Designing a minibinder against the putative HNH nuclease YajD

How does a bundle of helices grip a surface made mostly of loops? That is the problem at this site on YajD, a putative HNH nuclease from Bacillota. Greasy side chains lie among charged groups and exposed backbone, and a binder has to cover the former without stripping water from the latter and leaving them unpaired.

The target sequence, which may be one domain of the protein: MAKMTRCRYVSPAGVRCHRLAEEPNHYCAMHIEHEAEYQVKRKQWNVKHTSHYYHKYNKTQRVRNDTKREQDKFYRTKQWTNGLRPAVLERDNYLCQYCKANGRMTPGKIVDHIIPYEFDPSKRDDLSNLATICAACHTSKTRWEQEYYGTGAGNELKNVAAVPDIKYLPDFMDSAKTQ

The starting minibinder, 77 residues long: NEEEVERDREAFGDEMQRLYAQLGLPFDQADREELARQIEAQLDDDDSPEQKLEDRRMQQKGAIKYVYKRVQELKAQ

Structure prediction before any mutation:
């Protein structure tokens, strides 16, 4: 039994042809002159989406996924859990350093990388690059980092100078200023 | 337990008020409630009651230590 599909021709008036095309064609006998162009365009689309796109996606996302796995692994180390995190919390008196820079005393429990891990992994264990942050500042800072550094899934890292000093960062509790 | 959390919270508020008075600043009931709310907001809902209790205590201790340091700096001027 011959396999049939609906002709893909659409008239200038936007009406799709109701005739049938026999596989491997996509156009009926009345519109078969369109088949060659269709095959070229479909081939170009498949190359774009299956060969080149897949390779570019895998290289970029693979590097980003590897960095994320390395970061998650780092947070489970004894260096982090028993060393760096407790030391930073104790140094900071469990207070958000981003709020402190803006005159507020706000409790915090998260230890944050001032320069994001994804942007510069070599500073991941530098105490001067670690600060206690509250949940609200952390959420706002994450959005700001995506804009400034290009961190986060689906973004590309930007070629910008790192901001290592909290006093030159926006007030993350003031969302109007960080947008 | 809840009784222990409330005793800690009251003692914390009393000490903060005492330290703030040395800075010439108020620390009233609204301040107590707001700071307690902020500490609760930092806790992880998935943590055990024991872990939450320890985290509350560490945050309370940190705030007291910070304000105490500010008081000592003022006295040293």
């Amino acid at each position: 039994m011959a396999k049939m599909t609906r002709c893909r021709y659409v008239s200038p008036a936007g009406v799709r042809c109701h005739r049938l095309a026999e596989e491997p064609n996509h156009y009926c006998a009345m519109h078969i002159e369109h088949e060659a162009e269709y095959q070229v365009k479909r081939k170009q689309w498949n190359v774009k989406h299956t060969s080149h796109y897949y390779h570019k996606y895998n290289k970029t996302q693979r590097v980003r996924n590897d960095t994320k796995r390395e970061q998650d692994k780092f947070y489970r180390t004894k260096q982090w859990t028993n060393g760096l995190r407790p030391a930073v919390l104790e140094r900071d008196n469990y207070l958000c350093q981003y709020c402190k820079a803006n005159g507020r005393m706000t409790p915090g429990k998260i230890v944050d990388h001032i320069i994001p891990y994804e942007f510069d992994p070599s500073k991941r264990d530098d105490l001067s690059n670690l600060a206690t942050i509250c949940a609200a500042c952390h959420t706002s800072k994450t959005r700001w980092e995506q804009e400034y550094y290009g961190t986060g899934a689906g973004n590309e890292l930007k070629n910008v100078a790192a901001v290592p000093d909290i006093k030159y960062l926006p007030d993350f509790m003031d969302s109007a200023k960080t947008q | 337990n809840e009784e222990e959390v409330e005793r800690d919270r009251e003692a914390f508020g009393d000490e903060m008020q005492r330290l703030y008075a040395q800075l010439g600043l108020p620390f009233d009931q609204a301040d107590r409630e707001e700071l307690a709310r902020q500490i609760e907001a930092q806790l992880d809902d998935d943590d055990s009651p024991e872990q939450k209790l320890e985290d509350r205590r560490m945050q309370q201790k940190g705030a007291i230590k910070y304000v105490y340091k500010r008081v000592q700096e003022l006295k040293a001027q």

All structures and outcomes here are computed rather than measured, with effects on binding estimated from modelled complexes.

At the start, the binder's helix 1 touches target Met105, helix 2 lies across target Pro107, and helix 3 meets target Asn93, Tyr94, Leu95, Lys100, Met105, Gly108 and Lys109. Each step makes one mutation in the current lead, the best design so far, and is judged against it.

1. What does G62N do in helix 3, where the binder's Gly62 only grazes target Asn93? It is predicted to weaken binding greatly, and the starting design remains the current lead. The variant has no reliable placement on the target, so its contacts cannot be read. One possibility is that a short polar amide finds no suitable partner here.

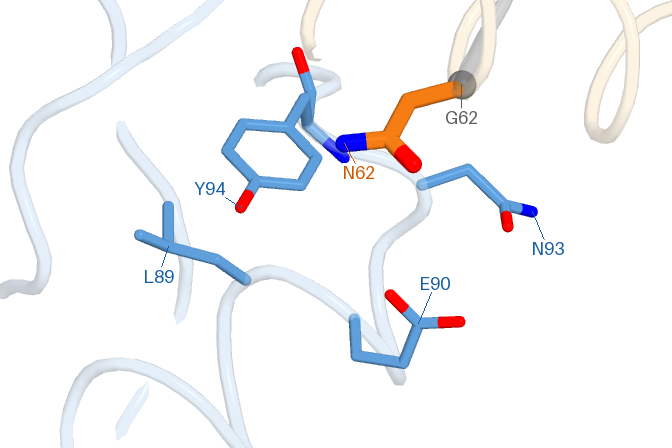
G62N is overlaid on the earlier pose near target Glu90, Asn93 and Tyr94, with the old residue gray, the new side chain orange and target residues blue. In every panel, a dashed line is a polar contact in that particular model; the text follows the consensus of the predictions, so the two can differ.

2. Can M58I stand in for the binder's Met58, which rests against target Tyr94 from helix 3? The variant underperforms badly in silico and is dropped. No trustworthy complex emerges. Both residues are hydrophobic, which suggests that shape matters: isoleucine is shorter and branches beside the backbone, so it may not reach the ring as a flexible methionine does.

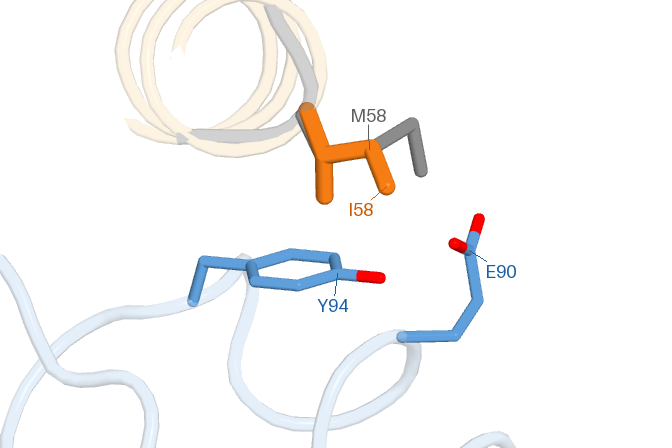
M58I is laid onto the earlier pose beside target Glu90 and Tyr94.

3. How does Y66T fare, given that Tyr66 in the binder's helix 3 spans target Asn93, Leu95, Lys100 and Met105? The modelled interface deteriorates sharply, so tyrosine stays. The variant's position is uncertain, but threonine is probably too short to cover this patch, and it is also a relatively poor helix former.

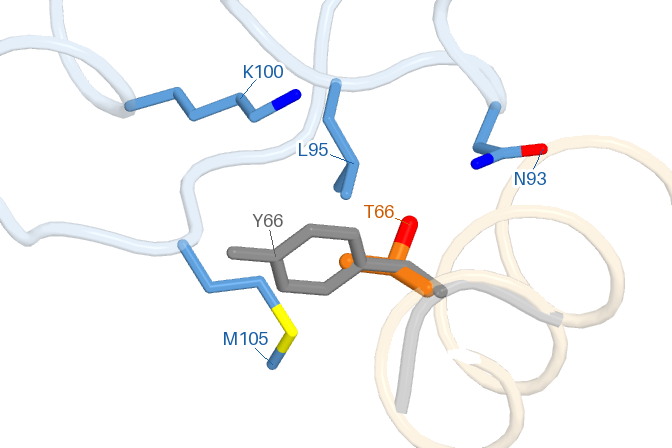
Y66T is superimposed on the earlier pose among target Asn93, Leu95, Lys100 and Met105.

4. What happens with Q59N, when Gln59 in the binder's helix 3 contacts target Tyr94 and hydrogen bonds to the backbone of target Gly108? Binding is predicted to weaken severely, and the mutation is discarded. There is no dependable pose to inspect. Asparagine keeps the amide but is a carbon shorter, which plausibly leaves both partners out of reach.

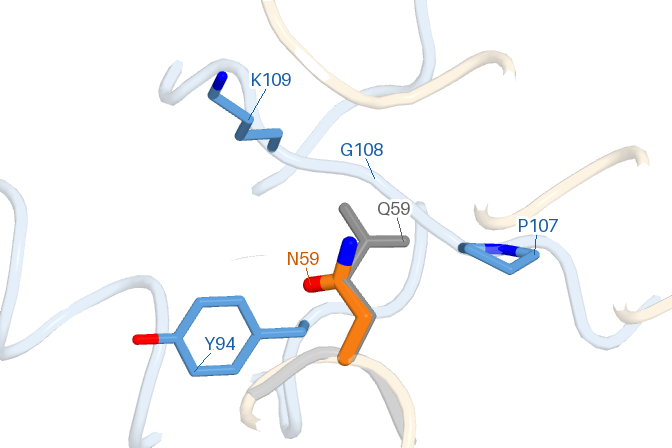
Q59N is placed on the earlier pose near target Tyr94, Pro107, Gly108 and Lys109.

5. Would a flexible chain, through Y66M, serve where the binder's Tyr66 meets target Asn93, Leu95, Lys100 and Met105? This variant underperforms the starting design by a wide margin in silico and is set aside. It settles into no clear arrangement on the target. The starting interface may depend on the broad surface of the aromatic ring.

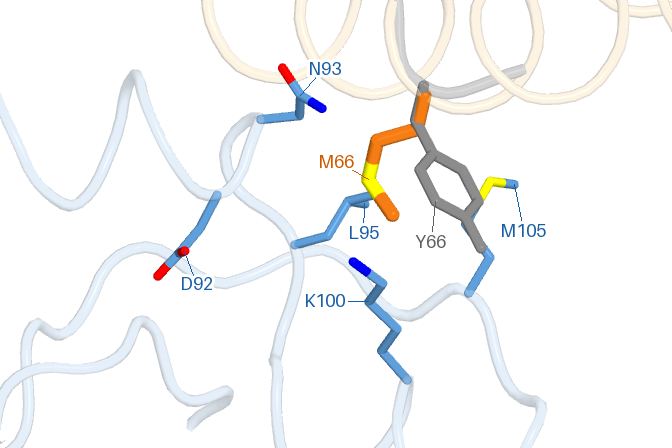
Y66M is overlaid on the earlier pose with target Asn93, Leu95, Lys100 and Met105.

6. Does I39Y suit helix 2, where the binder's Ile39 sits against target Pro107? The modelled interface deteriorates greatly, and isoleucine is retained. Aromatic rings often stack well on proline, but only given the space and the angle. With no credible pose for the variant, crowding by the larger side chain is only a guess.

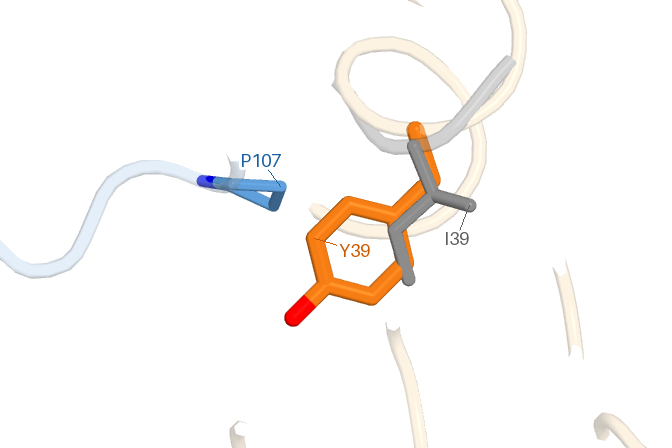
I39Y is laid onto the earlier pose next to target Pro107.

7. What comes of adding a charge with Q42E, where Gln42 in the binder's helix 2 touches target Pro107, Gly108 and Cys134? The mutation is predicted to strengthen binding, and this variant becomes the current lead. Glu42 keeps those contacts and adds a hydrogen bond to the backbone of target Ala135. That residue lies at the start of a helix, where free backbone NH groups tend to welcome a carboxylate, a likely reason for the gain.

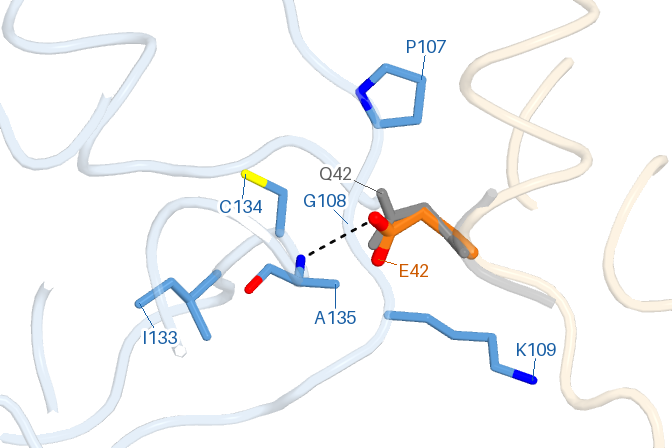
Q42E is shown with target Pro107, Gly108, Cys134 and Ala135.

8. Does the hydroxyl removed by Y20F matter, when Tyr20 in the binder's helix 1 just brushes target Met105? Predicted binding is essentially unchanged, so the current lead keeps its tyrosine. Phe20 does settle more closely against Met105, but the extra hydrophobic contact seems to be worth little.

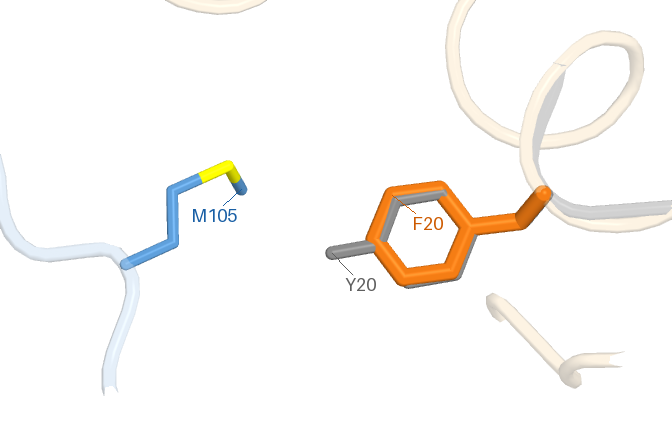
Y20F appears beside target Met105, with the old binder laid onto the new pose.

9. How does Q59M play out, now that the binder's Gln59 contacts only target Tyr94 in the current lead? The modelled interface improves, and the mutation is carried forward with Q42E. Met59 lies against both Tyr94 and Pro107 of the target. A long, nonpolar chain appears well suited to bridging these rings, a reading that also fits the poor showing of the short, polar asparagine.

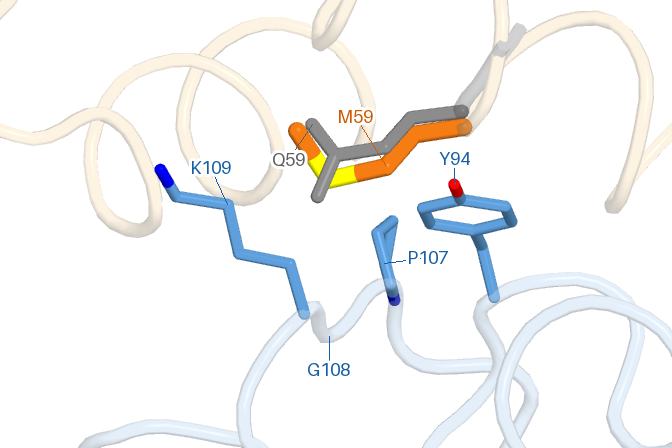
Q59M is shown among target Tyr94, Pro107, Gly108 and Lys109.

10. What does a single methyl group do in G62A, with the binder's Gly62 now lightly touching target Asn93 and Leu95? It is predicted to weaken binding drastically, and glycine stays. The variant cannot be placed with confidence. Alanine normally stabilizes a helix relative to glycine, so the trouble more likely lies in how closely helix 3 approaches the target.

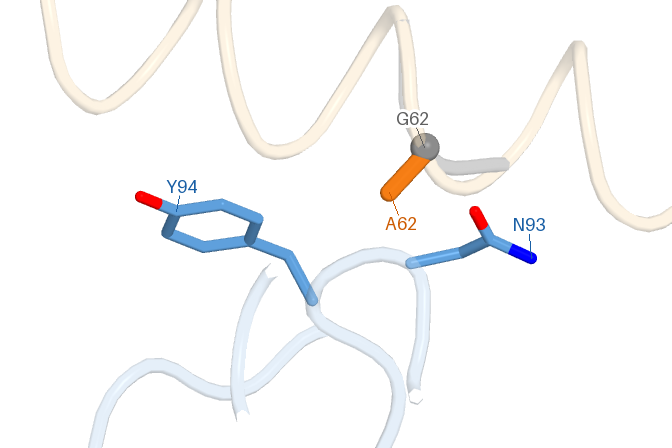
G62A is superimposed on the earlier pose near target Asn93 and Tyr94.

11. And what of G62Y, which puts a whole ring where the binder's Gly62 skims target Asn93 and Leu95? It performs about as well as the current lead in silico and is not adopted. Tyr62 contacts target Glu90, Asn93 and Tyr94. Elsewhere, binder Tyr66 regains a contact with target Asn93, while binder Ala63 loses one with target Met105. Size alone therefore cannot explain this position, and the ring may make enough new contact to pay for a shift in packing.

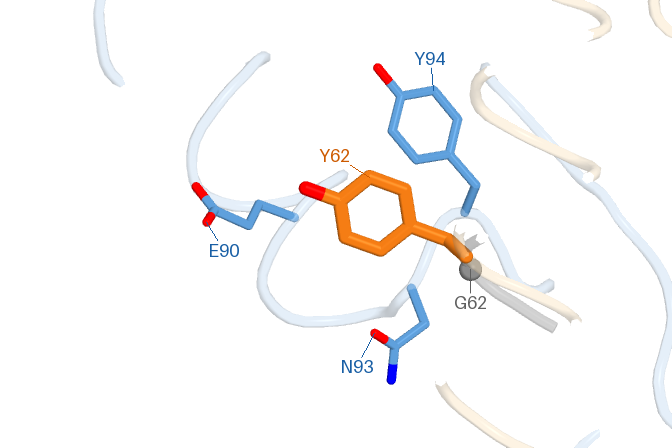
G62Y is shown with target Glu90, Asn93 and Tyr94.

12. Where does the mid-sized G62V fall, replacing the same binder glycine at the fringe of target Asn93 and Leu95? The modelled interface deteriorates severely, and the current lead stands. No convincing bound arrangement is found. Like alanine and asparagine, valine may disturb the close approach of the helix without reaching the compensating contacts available to tyrosine.

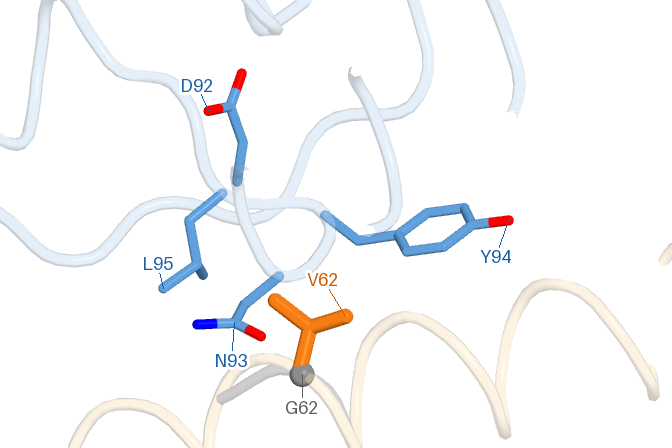
G62V is placed on the earlier pose by target Asp92, Asn93, Tyr94 and Leu95.

13. What follows from M59W, which sets an indole where the binder's Met59 bridges target Tyr94 and Pro107? The variant underperforms heavily in silico, so methionine remains. Yet Trp59 touches target Tyr94, Pro107, Gly108 and Lys109, and hydrogen bonds to the backbones of Tyr94 and Gly108. Binder Val67 and Arg70 also gain contacts with target Met105 and Ala13, respectively. Against that, packing is lost between binder Glu42 and target Gly108, and between binder Asp55 and target Lys109. The bulky ring may win its contacts by displacing more valuable ones.

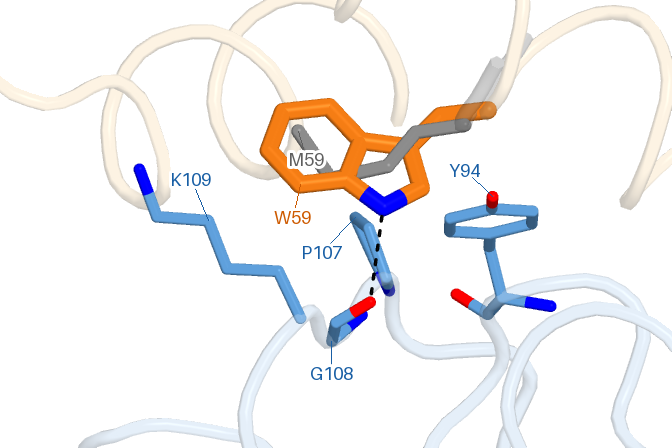
M59W is shown amid target Tyr94, Pro107, Gly108 and Lys109.

14. How does Y66M behave in the current lead, whose Tyr66 contacts target Leu95, Lys100 and Met105? This time predicted binding hardly changes, and tyrosine is kept. Met66 holds on to Leu95 and Met105 but not Lys100, and binder Leu35 loses touch with target Met105. The contrast with step 5 suggests that, with Q42E/Q59M in place, the interface relies less on this ring. A mutation's effect can depend on the design that carries it.

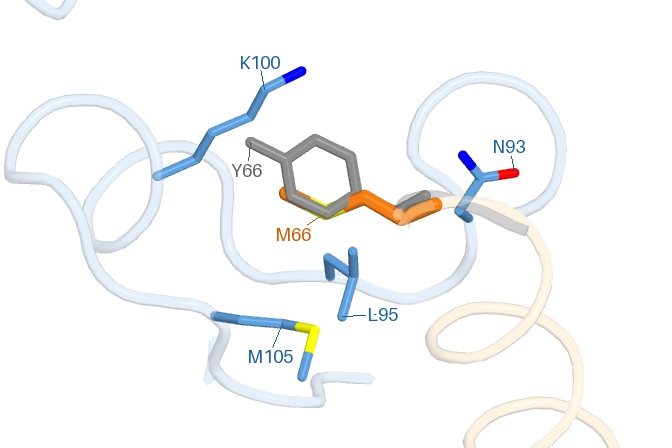
Y66M is shown near target Asn93, Leu95, Lys100 and Met105.

15. What is the effect of V67A, which trims a residue in the binder's helix 3 that scarcely reaches target Met105? The modelled interface is about as good as before, and the mutation is not taken up. Ala67 has no consistent target contact, and binder Tyr66 loses its packing against target Lys100. Neither contact appears to bear much load in this design.

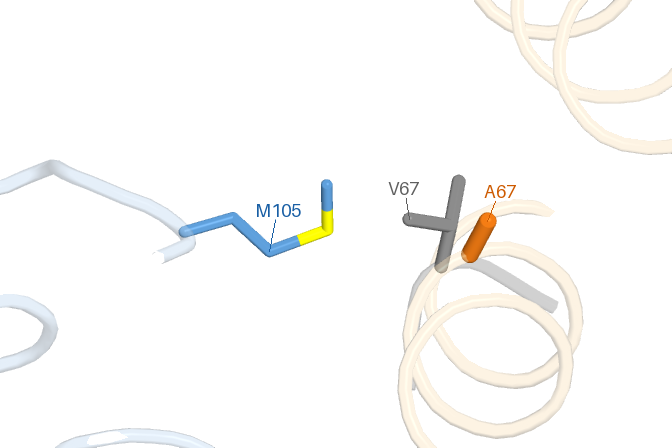
V67A is shown beside target Met105.

16. Does it matter if K65F swaps a charge for a ring, where Lys65 in the binder's helix 3 leans on target Asn93? The two designs are roughly level in silico, so lysine stays. Phe65 leans on the same asparagine, which implies that this contact needs some side-chain surface more than it needs a positive charge.

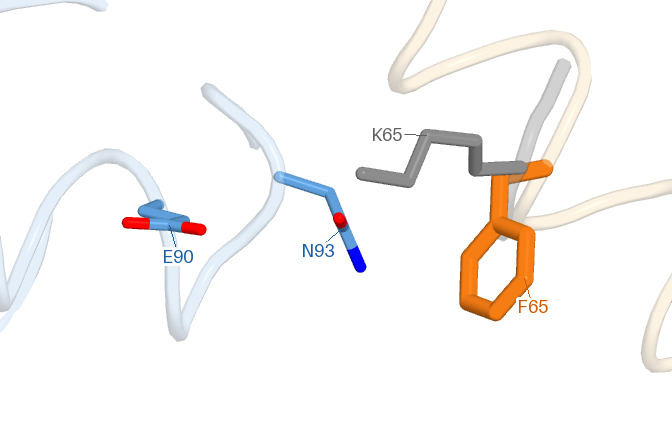
K65F is shown with target Glu90 and Asn93.

17. What about R70Q, farther along the binder's helix 3, where Arg70 makes only glancing contact with target Pro12? The variant outperforms the current lead in silico and takes its place. Gln70 has no persistent contact with the target, so the contacts do not explain the gain. Removing a positive charge near a target rich in lysine and arginine might help, but that is speculation.

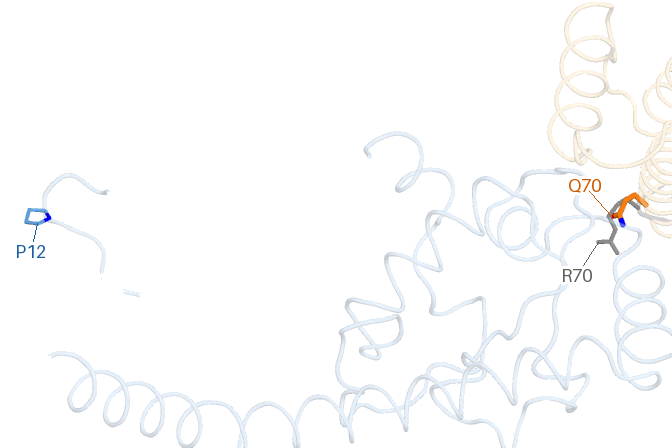
R70Q is shown near target Pro12.

18. How does a longer acid do in D55E, given that Asp55 in the binder's helix 3 lies against target Lys109 and forms a salt bridge with it? Predicted binding stays much the same, and aspartate is retained. Glu55 preserves both the packing and the salt bridge, probably because the flexible lysine can accommodate either length.

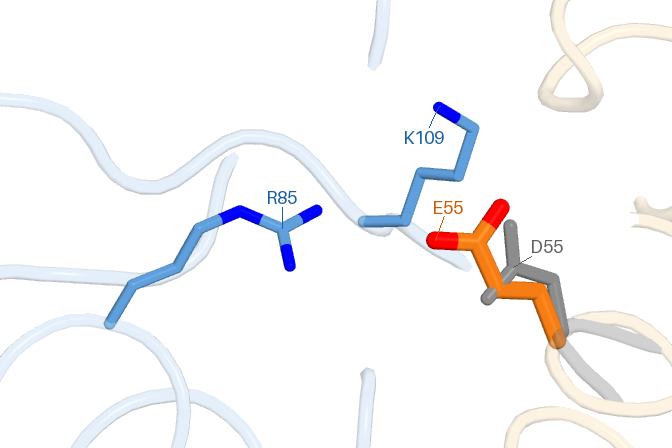
D55E appears with target Arg85 and Lys109, the old binder laid onto the new pose.

The best design of the series carries Q42E/Q59M/R70Q. It far outperforms the starting design in silico, and its interface is predicted with confidence.

Its sequence: NEEEVERDREAFGDEMQRLYAQLGLPFDQADREELARQIEAELDDDDSPEQKLEDRRMMQKGAIKYVYKQVQELKAQ

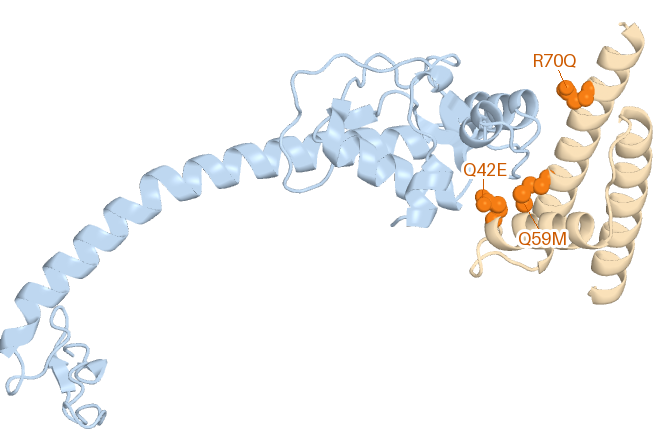
The whole final complex is shown with the target pale blue, the binder pale orange and the side chains of Q42E/Q59M/R70Q as orange spheres.

What, then, does this target want from a binder? The predictions favor well-fitted hydrophobic cover over target Tyr94, Pro107 and Met105. Binder Met58 and Met59 meet the tyrosine, with Met59 also reaching the proline alongside Leu35, Gln38 and Ile39. Binder Met16, Leu35, Ala63 and Tyr66 gather around target Met105. Long, flexible, nonpolar side chains are favored at binder positions 58 and 59, and isoleucine over tyrosine at 39. Tyrosine is the safer choice at 66, where methionine matches it only in the design carrying Q42E/Q59M.

Around that core, the predictions favor glutamate at binder position 42, where it accepts a hydrogen bond from the backbone of target Ala135. Either acid serves at 55, opposite target Lys109, and glutamine is preferred to arginine at 70 for reasons that remain unclear. Binder positions 20, 65 and 67 tolerate the substitutions tried.

Binder position 62 does best as glycine or tyrosine, and the predictions argue against alanine, valine or asparagine there. They also disfavor isoleucine at 58, threonine at 66 and asparagine at 59, each tried only in the starting design, as well as tryptophan at 59. Added contacts alone are a poor guide, since a side chain can touch more of the target while the modelled interface as a whole gets worse.